# Varying a nanobody against an MPN domain-containing protein

The target, an MPN domain-containing protein from an Acidobacteriota bacterium: MLPRYGARPVEQFGTVLLDTKHRVLKTAILSVGTRDASLVHPREAFREAAGGGAAAVVLFHNHHSGDSTPSAEDLMLTARLVEAGRVMGIDVVDHLVLADARYCSFKEMGRL

The starting binder, a 112-residue nanobody: EVQLVESGGGLVQAGGSLRLSCVASGIINDRHLMAWYRQPPGNERDWVATIFLLIERYADSVKGRFTVSRDNAKNTLYLQMNSLEPEDTATYYCWDRKRDIWGQGTLVTVSS

The predicted pose of the binder on its target:
Amino acid sequence: MLPRYGARPVEQFGTVLLDTKHRVLKTAILSVGTRDASLVHPREAFREAAGGGAAAVVLFHNHHSGDSTPSAEDLMLTARLVEAGRVMGIDVVDHLVLADARYCSFKEMGRL
Amino acid sequence: EVQLVESGGGLVQAGGSLRLSCVASGIINDRHLMAWYRQPPGNERDWVATIFLLIERYADSVKGRFTVSRDNAKNTLYLQMNSLEPEDTATYYCWDRKRDIWGQGTLVTVSS
């Protein structure tokens, strides 16, 4: 393995499932085939939460680059999933962009 | 004041396994992002793994071989290291992001 930026990054998207008191129930991850957060469809994002009986979710995905700054695509995806969650009755309470041991919270940024 | 103490390091043959522990003197839980880093001899400290809200992330170089876990009842973070390679030789540190504290490190040496 060579230490360098950009070595075959694979971004993963998932949800942290929460109960009605926002306690963490479990984490559900989309399959490895999702490489671009803008390609996450609401039916895929919420299928696991709906099947698992979650009252709310925290969305998360990783940036392989080590930079946790949300992209324009992350902003658009978040807005789309918040709207879908409103329709489905499953609140999206935050979206976390993870990079290594850092994260950016949409809620802390005032974008959710 | 909370302190972190790593243990479990030592000399191991390539292909072997070790489990590192990081015991916190105070309460840790799922809302604490905790991470493992390592510093190879003569090199900078590199990120290894993160655990946060039951989300686990790994550096590409250790993915599939290392597993991070946490036992909140014991205030302990673990790193299970399998299929060790000489390139894994380093001092391993745990980090609690919420408190911004590090352990003193535990040395892992992997011989060929």

The site combined target strand residues, including Val16, Thr27, Phe60, Asn62, Leu96, Leu98 and Tyr103, with loop residues such as His22, Val24, Asp100 and Ala101. The binder's CDR2 lay across the largely hydrophobic strands, while CDR1, CDR3 and part of the framework met Asp100, Ala101 and Tyr103. Numbering is sequential along each chain and follows no antibody scheme.

Every structure and binding verdict here came from computation, not experiment. Each mutant was built on, and compared with, the best design up to that point, called the reference.

## The Leu98 and Tyr103 contacts

Per the model, R57Q+R97K probably raised affinity for the target. Binder Arg57 had rested against target Asn62 and Leu98; glutamine kept Leu98, gave up Asn62 and hydrogen-bonded to the Asp100 backbone. Lys97, in CDR3, still lay against target Tyr103 but lacked arginine's hydrogen bond to it. Neither change could be credited alone, and both were carried into the new reference.

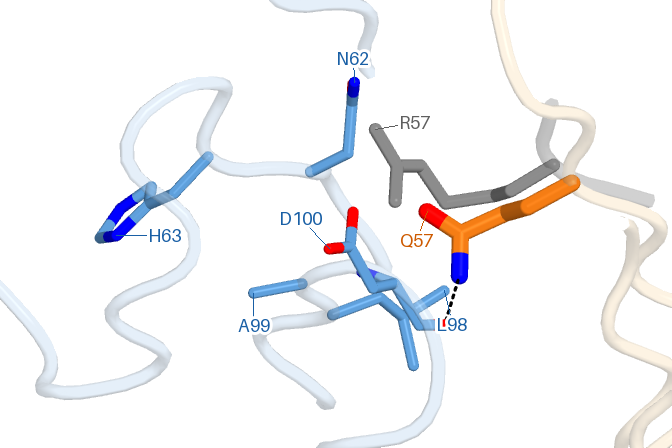
R57Q near target Asn62, Leu98 and Asp100, with the old side chain gray, the new one orange and target residues blue. The close-ups each come from a single predicted structure, whose polar contacts are dashed; a bond that most other predictions lack is treated as absent in the text.

## CDR2 and the hydrophobic strands

T50D+L54Y was flagged as probably far looser than the reference. Binder Thr50 had hydrogen-bonded to the target's Asp100 backbone and touched Ala101, while Leu54 had covered target Val24. The mutant could not be placed reliably. A carboxylate near Asp100 may have been repelled, or tyrosine may have been too bulky.

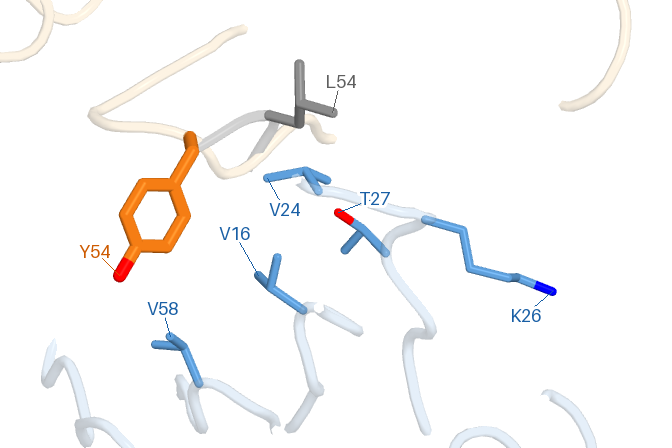
L54Y beside target Val24, Lys26 and Thr27.

If tested, T50S+I55D would be expected to fall far behind the reference. Binder Ile55 had nestled among target Val16, Phe60 and Leu98, and no dependable binding mode remained. Serine kept the hydroxyl at position 50, so burying a charge in that oily patch seemed the likelier problem, though the changes were not separated.

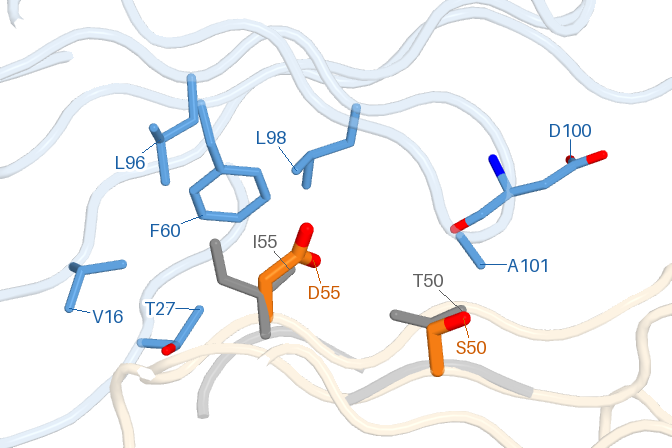
T50S+I55D laid onto the earlier design's pose, with target Val16, Phe60, Leu98 and Asp100.

The model indicated that I55F probably lowered affinity sharply. Phenylalanine was hydrophobic like the isoleucine it replaced, yet the mutant's position on the target became uncertain. The space among target Val16, Phe60 and Leu98 apparently selected for shape as well as greasiness.

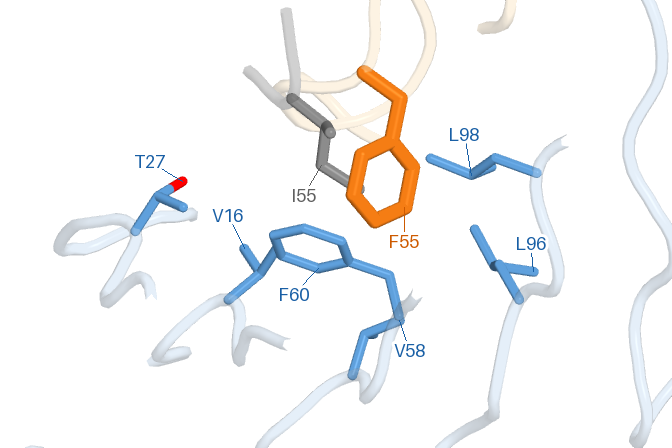
I55F among target Val16, Phe60 and Leu98.

## CDR1 and CDR2 around Val16 and Val24

D30L was predicted to be indistinguishable from the reference. Binder Asp30, in CDR1, had only grazed target Val24, and leucine made fuller contact. Elsewhere, binder Gln57 gained a hydrogen bond to target Gln12, while Leu53 lost touch with target Val16. These shifts may have cancelled out, and the change was not kept.

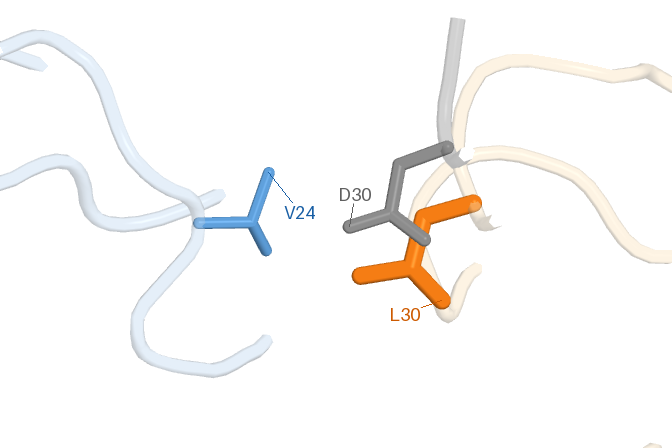
D30L next to target Val24.

In a test, D30M+T50R should trail the reference by a wide margin. No trustworthy complex emerged. Since position 30 had accepted leucine, suspicion fell on the long arginine, which may not have fitted where Thr50 had sat close against target Asp100 and Ala101.

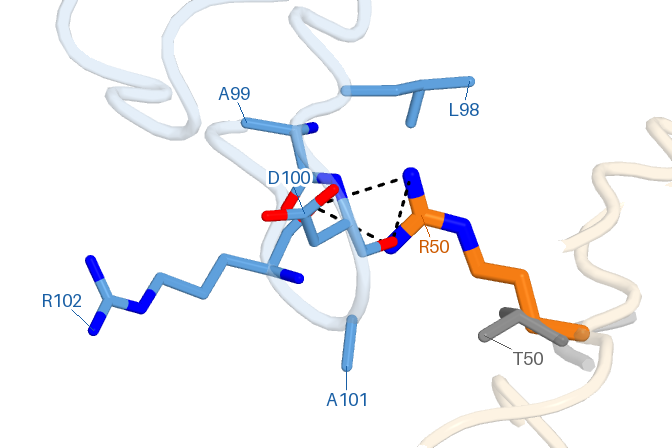
T50R near target Leu98, Asp100 and Ala101.

According to the model, L53P probably weakened binding greatly. Binder Leu53 had leaned on target Val16, and with proline the nanobody found no convincing placement. Proline shortens the side chain, restricts the backbone and removes its amide hydrogen, any of which could have upset CDR2.

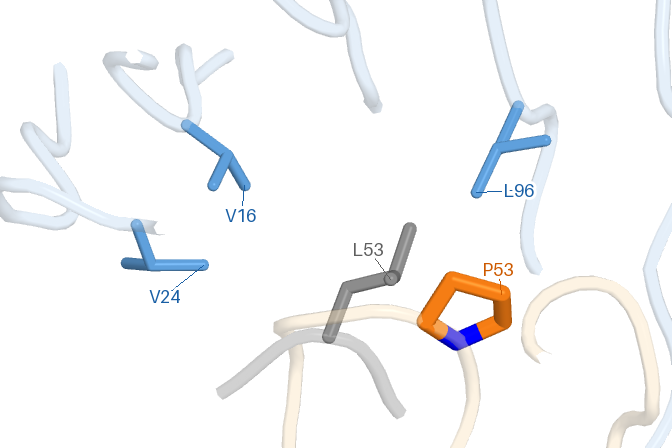
L53P near target Val16, Val24 and Leu96.

R31S+F52I registered as probably on a par with the reference, which stayed in place. Binder Arg31 had only brushed target His22, and serine made no lasting contact. Ile52 met target Leu96 and Tyr103 just as Phe52 had, suggesting that an aromatic ring was not essential there.

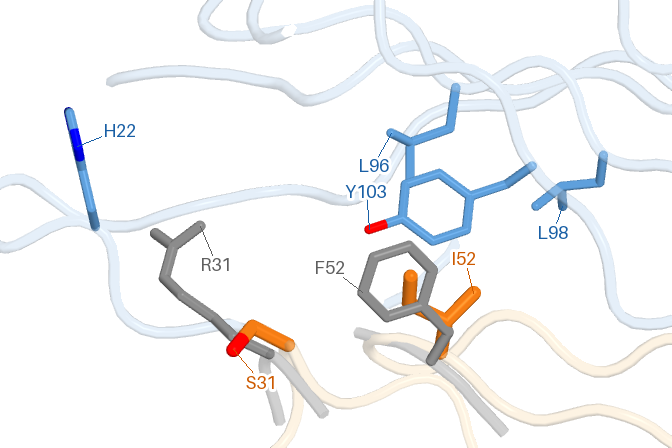
R31S+F52I with target His22, Leu96 and Tyr103.

At the bench, R31G+L53I would be expected to finish well below the reference. The model could not settle on a complex. Arg31's slight contact with target His22 had seemed dispensable, but glycine may have loosened CDR1, or isoleucine's branching near the backbone may have spoiled the fit against target Val16.

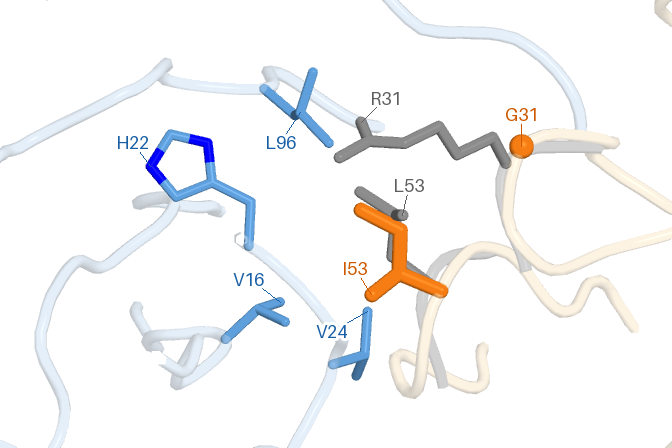
R31G+L53I laid onto the earlier design's pose, with target Val16, His22 and Val24.

By the model's estimate, L53G+L54A probably cost a great deal of affinity. The two binder leucines had covered target Val16 and Val24, and without them no reliable arrangement was found. Glycine and alanine presumably offered too little hydrophobic surface, and glycine may also have made the loop floppier.

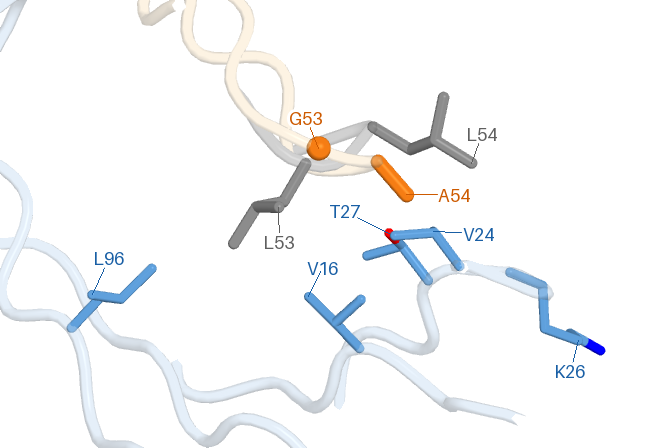
L53G+L54A laid onto the earlier design's pose, with target Val16 and Val24.

## Around Ala101 and Tyr103

K97L was marked as probably much looser than the reference. Binder Lys97 had lain along target Tyr103, whereas the leucine mutant lacked a credible binding mode. Both arginine and lysine had been accommodated here, hinting that a long side chain with a positive tip suited this aromatic neighbor.

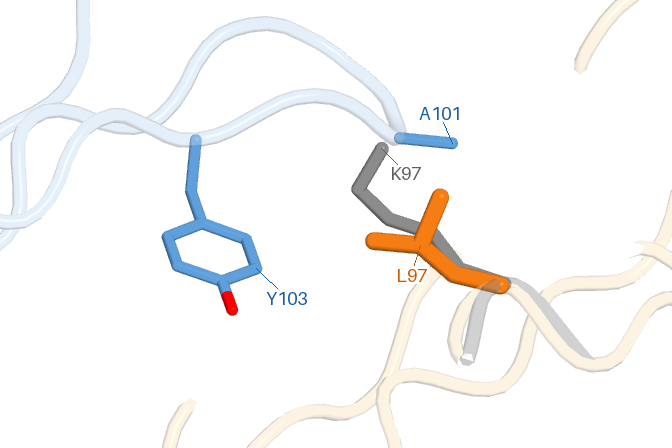
K97L laid onto the earlier design's pose, with target Ala101 and Tyr103.

If assayed, L33V should come out behind the reference. Binder Leu33, in CDR1, had spanned target Ala101 and Tyr103, but the shorter valine reached only Tyr103. The complex held together, and the lost Ala101 contact plausibly explained the predicted decline.

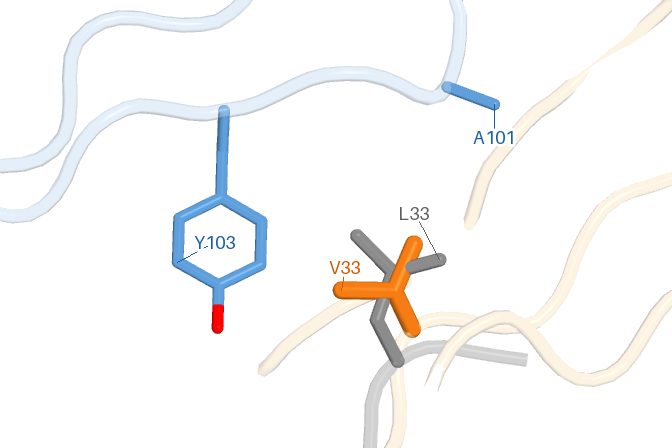
L33V facing target Ala101 and Tyr103.

## Back to Leu98 and Tyr103

Per the model, Q57L probably strengthened binding. Leucine gave up glutamine's hydrogen bond to the target's Asp100 backbone, kept the contact with Leu98 and restored the one with Asn62. Nonpolar packing beside Leu98 was apparently worth more than that bond. This mutant became the reference, carrying Leu57 and Lys97 forward.

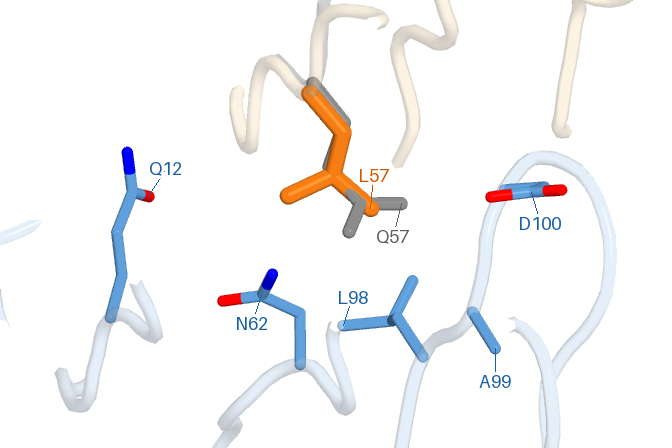
Q57L among target Asn62, Leu98 and Asp100.

K97M was flagged as probably far weaker in binding than the new reference. Methionine still touched target Tyr103, and binder Lys63 even gained a salt bridge to target Glu11, so the contacts did not explain the drop. Methionine has roughly lysine's reach, and together with K97L this pointed to a role for the positive charge.

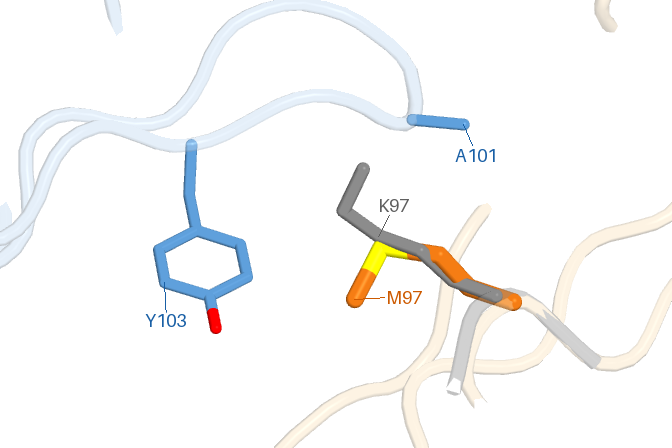
K97M beside target Ala101 and Tyr103.

## CDR2 from Val24 to Asp100

Put to a test, L53N+I55V should land far behind the reference. In the reference, binder Leu53 touched target Val16 and formed a backbone hydrogen bond to Thr27, while Ile55 met Val16, Phe60 and Leu98. The mutant could not be positioned with any certainty. Polar asparagine and smaller valine may each have thinned this hydrophobic cluster.

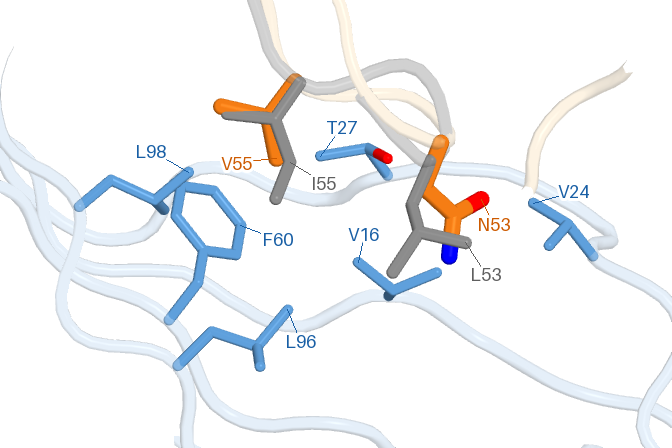
L53N+I55V laid onto the earlier design's pose, with target Val16, Thr27, Phe60 and Leu98.

The model suggested that R31T+L54R probably left affinity unchanged. Binder Arg31 hydrogen-bonded to the target's His22 backbone in this reference, and threonine held no stable contact. Arg54 preserved leucine's contact with target Val24 and added hydrogen bonds to the backbone of Val24 and Leu25. Gain and loss may have balanced, and neither change was adopted.

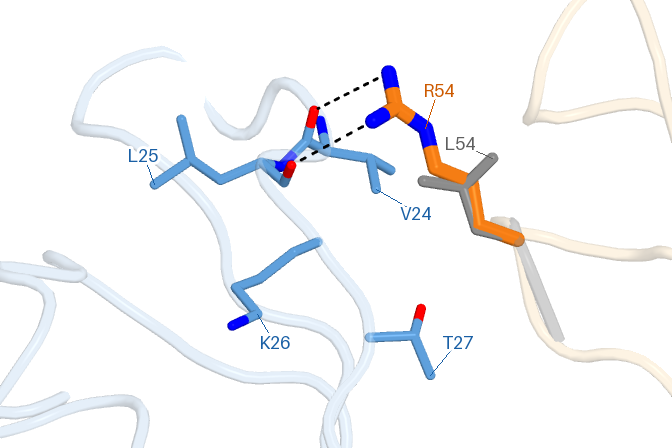
L54R beside target Val24, Leu25 and Lys26.

L54I was predicted to bind far more loosely than the reference. Leucine's contact with target Val24 gave way to an uncertain placement, although the two side chains are the same size. Because arginine had been tolerated, the trouble may have been isoleucine's branch at the beta carbon, which both leucine and arginine lack.

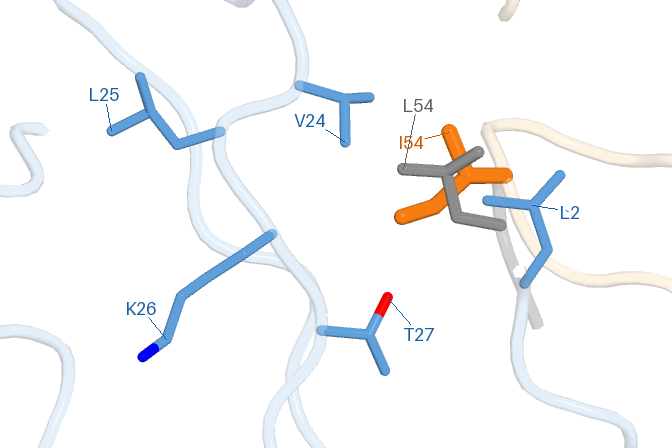
L54I near target Val24, Leu25 and Thr27.

If measured, T50M+L57F would be expected to fall far short of the reference. Binder Met50 touched target Leu98 and Ala101 but lost threonine's hydrogen bond to the Asp100 backbone. Phe57 retained Asn62 and Leu98 and also reached Asp100. The missing bond or crowding by two larger residues may have outweighed the extra contact.

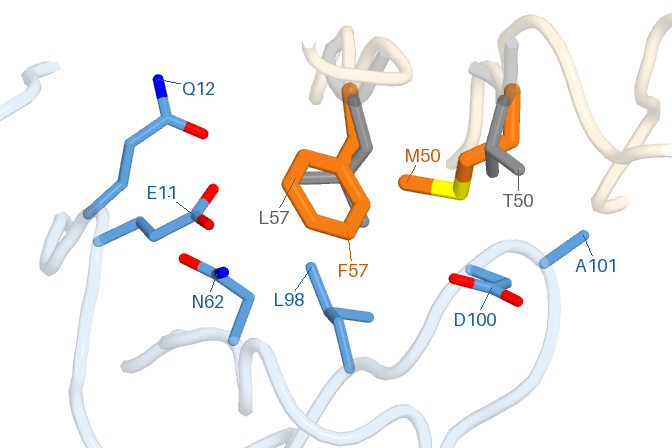
T50M+L57F with target Asn62, Leu98, Asp100 and Ala101.

## The interface as a whole

The best design overall carried R57L+R97K relative to the start and was predicted to bind far better, with moderate confidence in its modelled interface.

Its sequence: EVQLVESGGGLVQAGGSLRLSCVASGIINDRHLMAWYRQPPGNERDWVATIFLLIELYADSVKGRFTVSRDNAKNTLYLQMNSLEPEDTATYYCWDKKRDIWGQGTLVTVSS

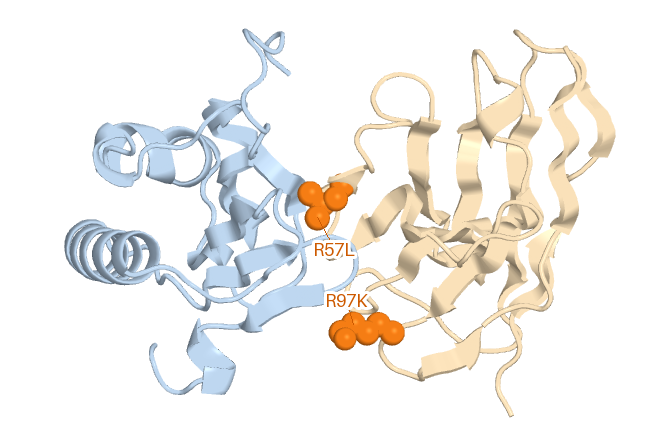
The final complex, with the target pale blue, the binder pale orange and side chains that differ from the start as orange spheres.

The predictions favored a closely fitted hydrophobic CDR2: binder Leu53 against target Val16, Ile55 among Val16, Phe60 and Leu98, and Leu57 against Asn62 and Leu98. Position 54 accepted leucine or arginine over target Val24, and position 52 phenylalanine or isoleucine against Leu96 and Tyr103, though each alternative was seen only alongside a change at position 31.

Near target Ala101 and Tyr103, they favored leucine's reach at binder position 33 and a long, positively charged residue at 97. Thr50, hydrogen-bonded to the target's Asp100 backbone, seemed worth keeping, since every mutant that replaced it did much worse, albeit always with a second change. Binder Tyr37 and Trp95 against target Ala101, Trp47 against Asp100, and Asp60 bonded to His64 completed the interface but were never varied. Positions 30 and 31 appeared more forgiving.

The predictions argued most directly against proline at binder position 53, isoleucine at 54, phenylalanine at 55, valine at 33, and uncharged leucine or methionine at 97. Paired changes also cautioned against small or polar residues at 53 and 55.